Q: The target is a bacterial HicA family toxin from a type II toxin-antitoxin system, possibly just one domain of it, and the binder is a nanobody.

Target: MITRRELESWLLREGAIRVKRADGHKHFSLRGHHVVVLGHGPQMLSATSLSLVMKQLEQAGYSREQLRREWAGRGS

Starting nanobody: QVQLQESGGGLEQPGGSLRLSCATSGVISSFNVIGWYRQAPGKQRELVATFRSDGSTSYADFVEGRFTISRDNAKNTVYLQMNGLRPEDTAVYYCHAFRRGSDGDTGDEYWGQGTQVTVSS

A model of the two together, with the target as the first chain:
């Protein structure tokens, strides 16, 4: 599993921009698609939070299998 | 003001090869990300391949080792070498680039007009 920090770093490398919101979550725009990273700590993302990020990235053109490969071993 | 121009699409038989080119009007190494997407009729646009500024690459699972992305900085061009073409690879292929602004919280997206790849059944 990928950590929240690792996922945010990966998003930036993919070309995401930070979007500021006053709700305590991390918001990004990637190729015009909104990506919200839910979380309450620097370690592992919950399965629900990770699933939400994957769903949002699918709308931006990624596949879940590609994302799992990209993220393999990151959140060990 | 950055312009992306794709070329190299066309009609091929299954098992054939094509090389797509995307010429950029800017300095290609200035892009944080450059790559290829495709869209078949009635389907969502999907990522094919990415070349990142650190030189790393990634590919969608459907590529299965058949496609290779490469970058020629001197020519300001990115390529997609497509081998082992299949009918399901039929789509319009788009070049994409992203460049982050100096403040890090902004950036520009660039898209080409697309080039048609058709693989006969």
């Amino acid at each position: 599993m990928i950590t929240r920090r690792e996922l945010e770093s990966w998003l930036l490398r993919e070309g995401a921009i930070r979007v500021k919101r006053a709700d305590g979550h991390k918001h990004f725009s990637l190729r015009g698609h909104h990506v919200v990273v839910l979380g309450h700590g620097p370690q592992m993302l919950s399965a629900t939070s990770l699933s939400l990020v994957m769903k949002q990235l699918e709308q931006a053109g990624y596949s879940r299998e590609q994302l799992r490969r990209e993220w393999a071993g990151r959140g060990s | 003001q950055v312009q992306l121009q794709e070329s190299g699409g066309g009609l091929e038989q299954p098992g054939g090869s094509l090389r797509l080119s995307c010429a950029t009007s800017g300095v290609i190494s200035s892009f944080n990300v450059i790559g290829w997407y495709r869209q078949a009729p009635g389907k969502q646009r999907e990522l094919v391949a990415t070349f990142r500024s650190d030189g790393s690459t990634s590919y969608a699972d459907f590529v299965e080792g058949r496609f290779t992305i490469s970058r020629d900085n001197a020519k300001n061009t990115v390529y997609l070498q497509m081998n082992g073409l299949r009918p399901e690879d039929t789509a319009v292929y788009y070049c994409h680039a992203f460049r982050r602004g100096s403040d890090g919280d902004t950036g520009d997206e660039y898209w080409g007009q697309g080039t048609q790849v058709t693989v006969s059944s």

How does the starting design sit?

A: All structures and binding effects described here are computed predictions, not measurements. Numbering runs sequentially along each chain, without an antibody scheme.

In the nanobody's CDR1, V33 rests against target E14. In CDR2, R52 forms salt bridges with target E14 and E70, both in helices, and S58 hydrogen-bonds to that same E70. CDR3 meets a target loop: F98 lies against target G15, R100 hydrogen-bonds to the backbone of target L12 and A16, and D105 pairs with target R18.

The framework takes part too. Y37 hydrogen-bonds to target R31 and surrounds it together with H96 and E109 of CDR3. L47 makes a backbone-to-backbone hydrogen bond with target G61 and leans on target Y62. D61 bonds to the backbone of target Q66 and pairs with target R69, but sits against the like charge of target E65.

Q: What does the CDR3 edit F98N do?

A: It is predicted to be severely damaging. Phenylalanine covers target G15, where the lack of a side chain lets a flat ring approach the backbone. Small, polar asparagine probably cannot replace that surface, though the variant has no reliable pose to inspect.

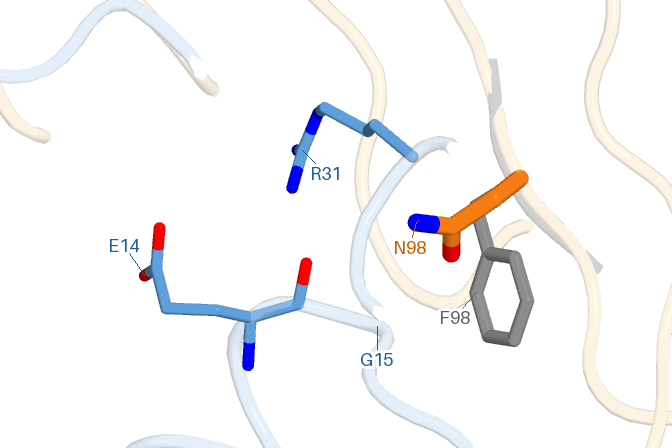
F98N overlaid on the earlier pose near target E14, G15 and R31, with the old side chain gray, the new one orange and target residues blue. In every panel, a dashed line is a polar contact in that particular model; the text counts only contacts that most of the models share.

Q: And T106S, further along CDR3?

A: Predicted binding is essentially unchanged. Either residue only grazes target I17, so the threonine methyl seems to matter little. A backbone hydrogen bond appears between binder Y59 and target R69 without evident benefit, and the edit is not kept.

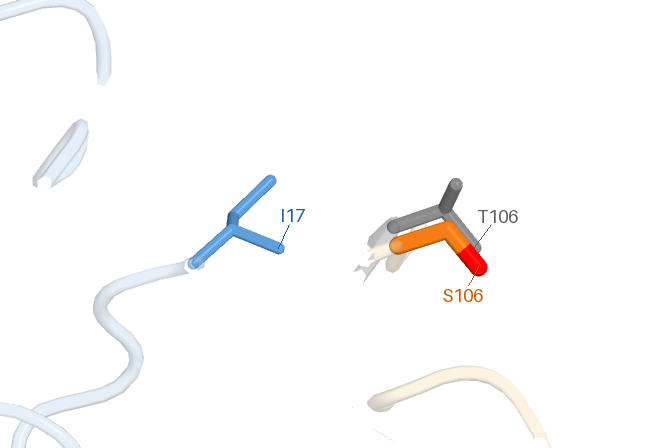
T106S beside target I17.

Q: What about R52I in CDR2?

A: It is predicted to destabilize the complex greatly. Isoleucine has neither the charge nor the reach to bridge target E14 and E70, which may be why the binder can no longer be placed with confidence.

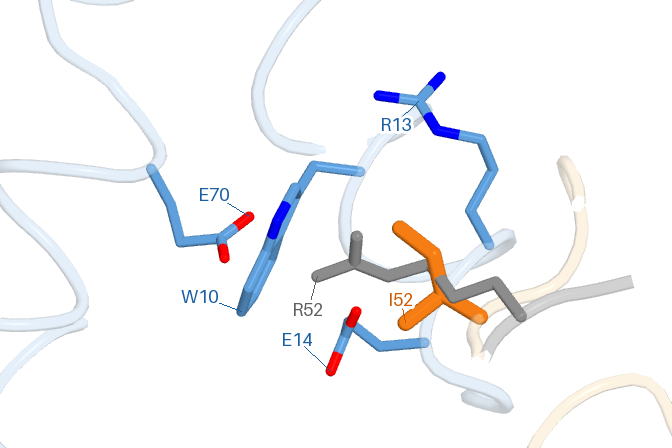
R52I overlaid on the earlier pose, with target W10, R13, E14 and E70.

Q: How does Y59I, also in CDR2, fare?

A: Predicted binding is improved, and this becomes the best design so far. Both tyrosine and isoleucine merely brush target Q66, and the contact changes lie elsewhere. Binder Q44 gains hydrogen bonds to the backbone of target E58 and Q59, and binder E64 gains a salt bridge with target R69. The close approach of like charges between binder D61 and target E65 disappears, as does the bridge from binder D105 to target R18. The benefit may therefore come from a small shift in how the framework sits.

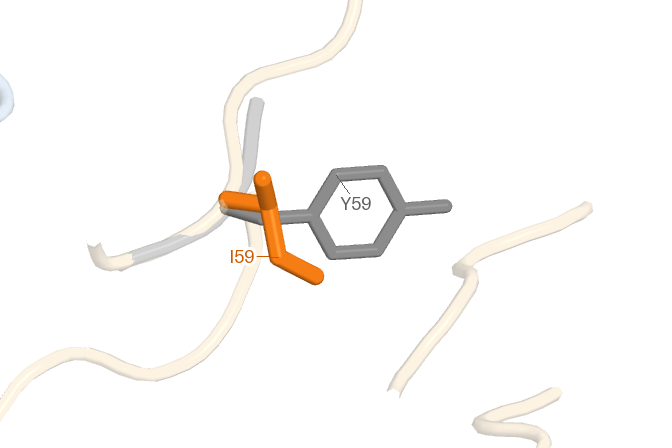
Y59I, with no target residue close enough to draw.

Q: With Y59I carried forward, what does F98L do?

A: Predicted binding is sharply reduced. In the best design so far, the ring lies across target G15 and I17. Leucine is hydrophobic but branched rather than flat, and it yields no dependable pose, suggesting that hydrophobicity alone is insufficient.

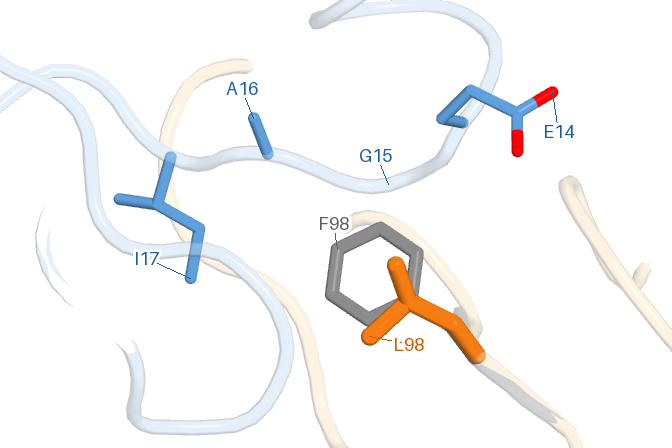
F98L overlaid on the earlier pose, with target E14, G15, A16 and I17.

Q: What happens with R52H?

A: It is far inferior by the score, and its placement is uncertain. Histidine is shorter than arginine and mostly uncharged at neutral pH, so it probably cannot hold target E14 and E70 at once.

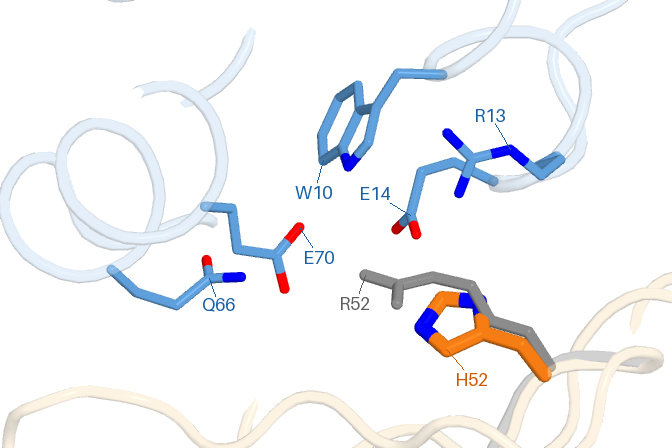
R52H overlaid on the earlier pose, with target W10, R13, E14, Q66 and E70.

Q: And F98Y?

A: It is predicted to be highly damaging. Tyrosine adds only a hydroxyl to the ring that meets target G15 and I17. That group may lack room or a hydrogen-bond partner, but the modelled arrangement is too uncertain to tell.

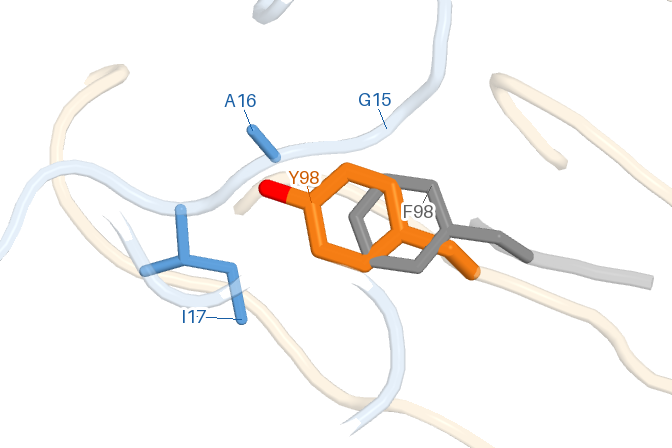
F98Y beside target G15, A16 and I17.

Q: What does I59T do?

A: Predicted binding is reduced, so isoleucine stays. Threonine skims target R69 as well as Q66, but binder Q44 loses its bond to the backbone of target E58, and binder E64 loses its bridge to target R69. Both contacts arrive with Y59I, which supports the idea that this position acts indirectly.

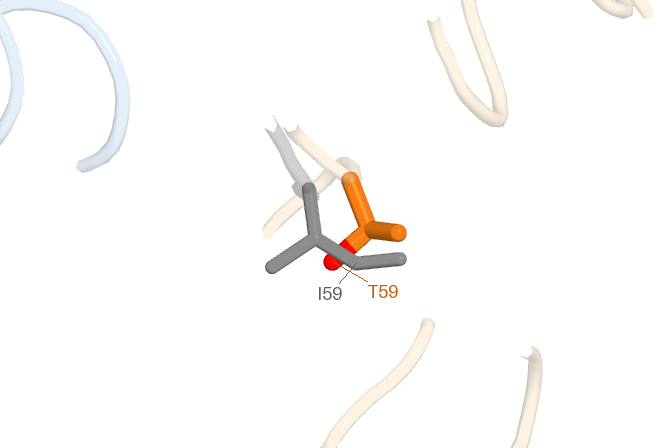
I59T, with no target residue near enough to show.

Q: How about R52Y?

A: It is predicted to destabilize the complex severely. The salt bridges to target E14 and E70 are gone, and tyrosine lies against target R31 instead. Binder Q44 also loses its bonds to the backbone of target E58 and Q59. The new partner suggests that the binder reorients without arginine to anchor it.

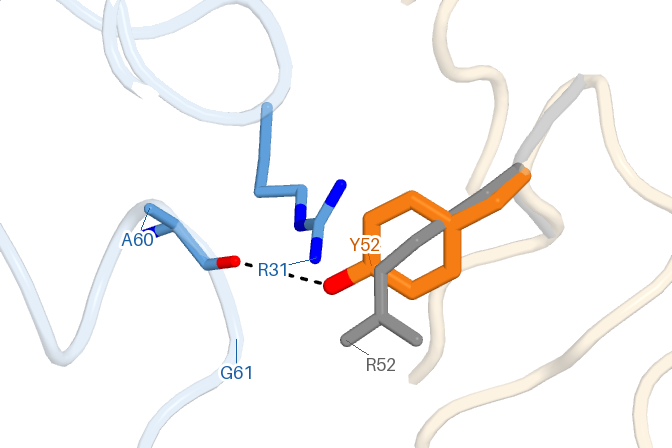
R52Y with the old binder overlaid on the new pose, near target R31, A60 and G61.

Q: What comes of G107S in CDR3?

A: Predicted binding is greatly reduced, with no trustworthy pose. Glycine makes only marginal contact with target I17, which does not explain the loss. The loop may need a backbone shape or a tight fit that glycine allows.

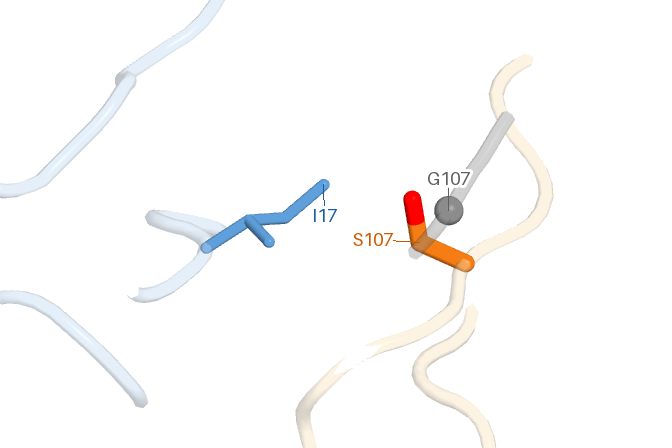
G107S beside target I17.

Q: And E109D, near the end of CDR3?

A: It is predicted to be advantageous, and joins Y59I in the best design so far. Both glutamate and aspartate lie against target R31, so the contacts offer no clear explanation. The shorter side chain may hold its negative charge near that arginine with less flexibility to give up.

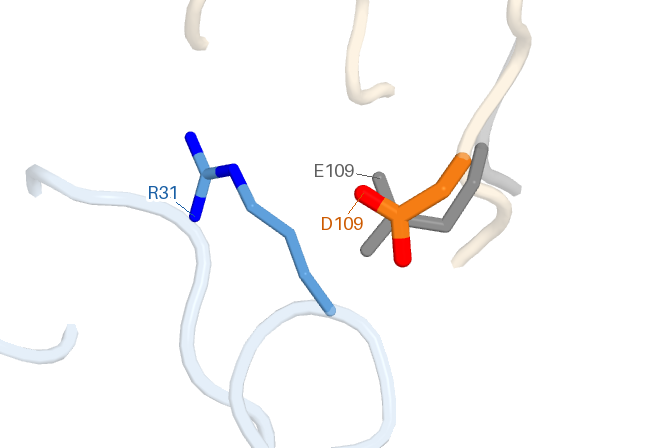
E109D beside target R31.

Q: On that background, what does S58W in CDR2 do?

A: It is far inferior by the score. Serine's hydrogen bond to target E70 gives way to a large ring touching target Y62, Q66, L67 and E70. Its neighbors rearrange: the backbone bond of binder I59 moves from target R69 to Q66, while binder D61 loses a hydrogen bond to target S63, meets target Q66 and pairs with target R69. Binder Q44 loses its bond to the backbone of target E58. The added bulk seems to disturb a polar network worth more than the new packing.

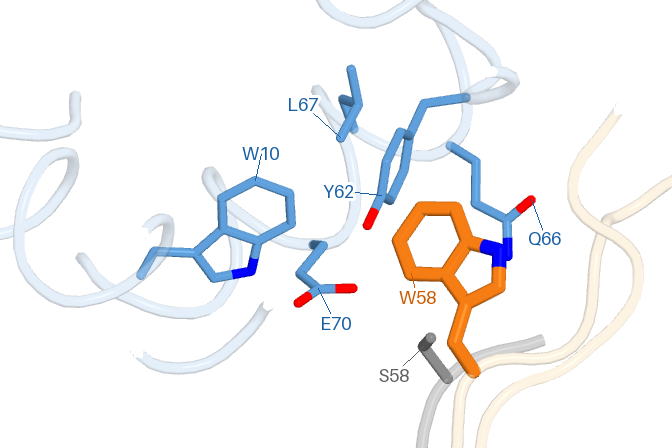
S58W among target W10, Y62, Q66, L67 and E70.

Q: What about G107L?

A: It is predicted to be very damaging. Glycine scarcely reaches target I17, yet with leucine no convincing complex emerges. Since small, polar serine also fares badly, the likely problem is having a side chain here at all.

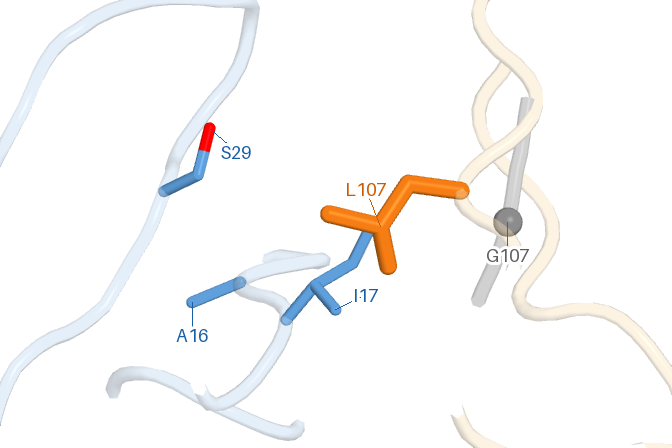
G107L overlaid on the earlier pose, with target A16, I17 and S29.

Q: How does T106S fare now that Y59I and E109D are present?

A: It is again predicted to be tolerated, without a clear gain, and is not kept. Serine preserves the same glancing contact with target I17.

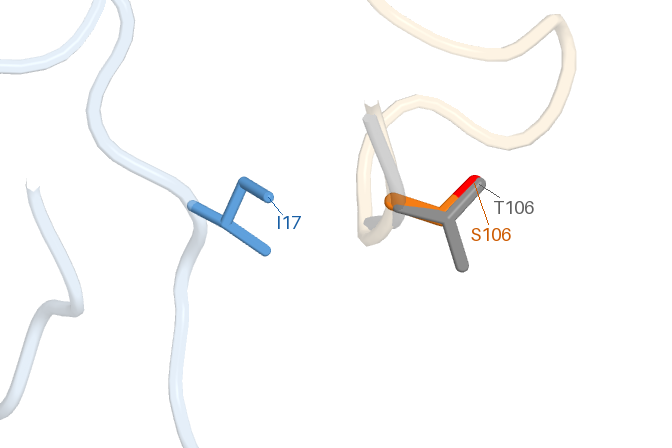
T106S next to target I17.

Q: And I34V in CDR1?

A: Predicted binding is about unchanged, and isoleucine stays. Neither residue has a consistent contact with the target, so trimming one carbon probably leaves the binding surface alone.

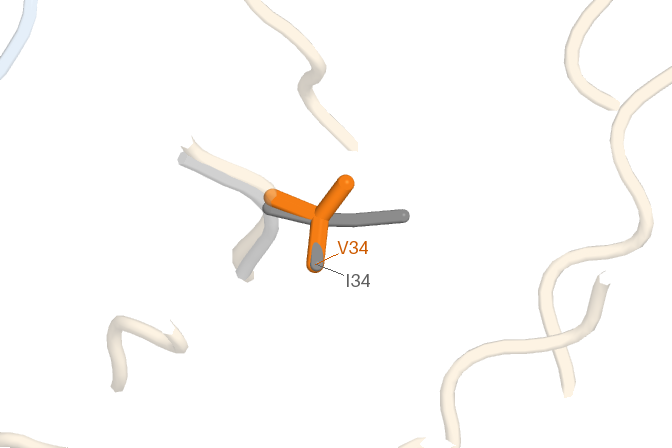
I34V, with no target residue within drawing range.

Q: What does F98M do?

A: It is predicted to destabilize the complex strongly, leaving the pose unresolved. Methionine is nonpolar, but its flexible chain presumably cannot reproduce the rigid face that phenylalanine presents to target G15 and I17.

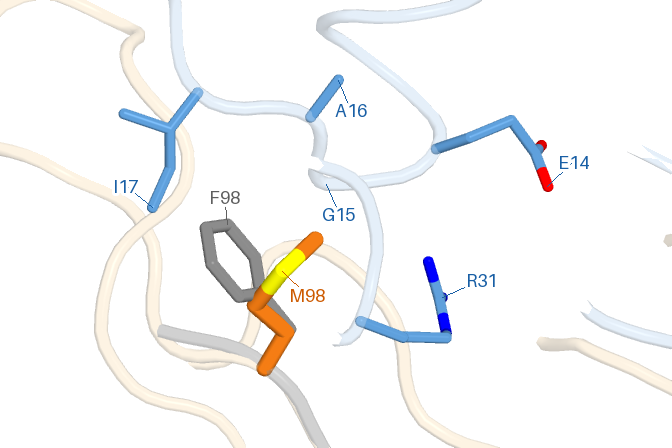
F98M overlaid on the earlier pose, with target E14, G15, A16, I17 and R31.

Q: And F98W?

A: Predicted binding is greatly reduced. Tryptophan still covers target G15 and I17, but binder D109 loses contact with target R31. The larger ring may displace nearby parts of CDR3, so being aromatic does not appear to be enough either.

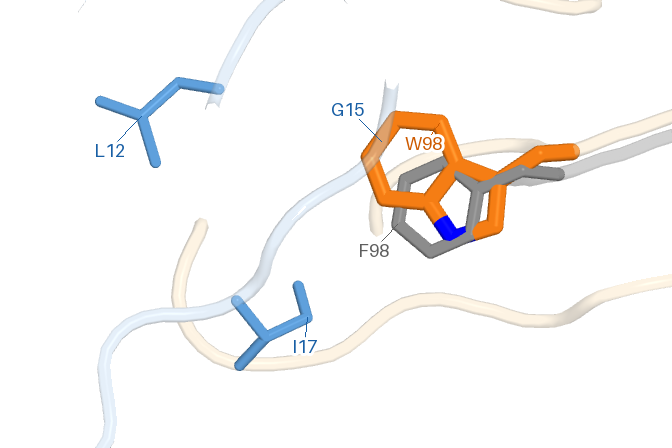
F98W beside target L12, G15 and I17.

Q: What happens with T106D?

A: It is predicted to be severely damaging, and the binder has no reliable placement. Threonine's faint contact with target I17 does not account for that. Since serine is tolerated, the loop may need a small hydroxyl residue, or may be upset by another negative charge between binder D105 and D108.

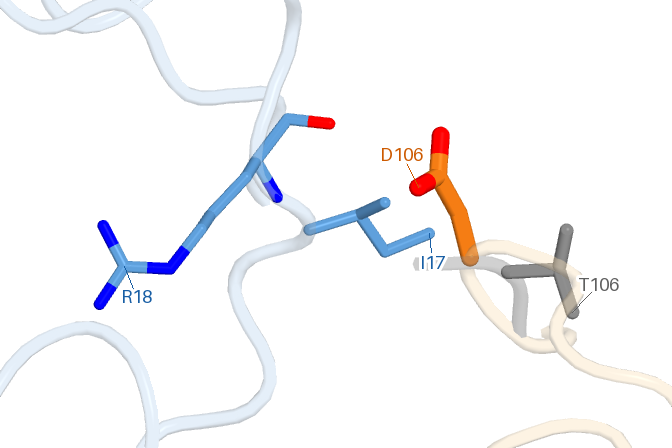
T106D overlaid on the earlier pose, with target I17 and R18.

Q: Which design is best overall?

A: The one carrying Y59I and E109D. It is far superior to the start by the score, and its interface is predicted with moderate confidence.

Final nanobody: QVQLQESGGGLEQPGGSLRLSCATSGVISSFNVIGWYRQAPGKQRELVATFRSDGSTSIADFVEGRFTISRDNAKNTVYLQMNGLRPEDTAVYYCHAFRRGSDGDTGDDYWGQGTQVTVSS

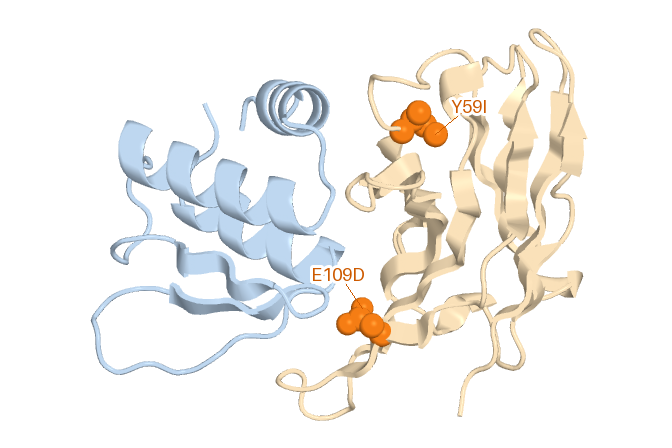
The whole final complex, with the target pale blue, the binder pale orange and the side chains from Y59I and E109D as orange spheres.

Q: What does this target want from a binder?

A: The predictions favor arginine at binder position 52, long and positive enough to bridge target E14 and E70, and phenylalanine at 98 against target G15 and I17. Every replacement tried at either position is far worse, including other rings at 98. They also favor a small hydrogen-bonding serine at 58 facing target E70, and aspartate over glutamate at 109 beside target R31. At binder position 59, isoleucine is preferred to tyrosine or threonine, apparently because it helps framework Q44 and E64 engage the target.

Binder V33, Y37, L47, D61, H96 and R100 also supply modelled contacts, though no edit tests them. The predictions argue against tryptophan's bulk at 58, aspartate at 106 and replacing glycine at 107. Those last two positions hardly touch the target, so sparse contact is no assurance that a residue is free to change.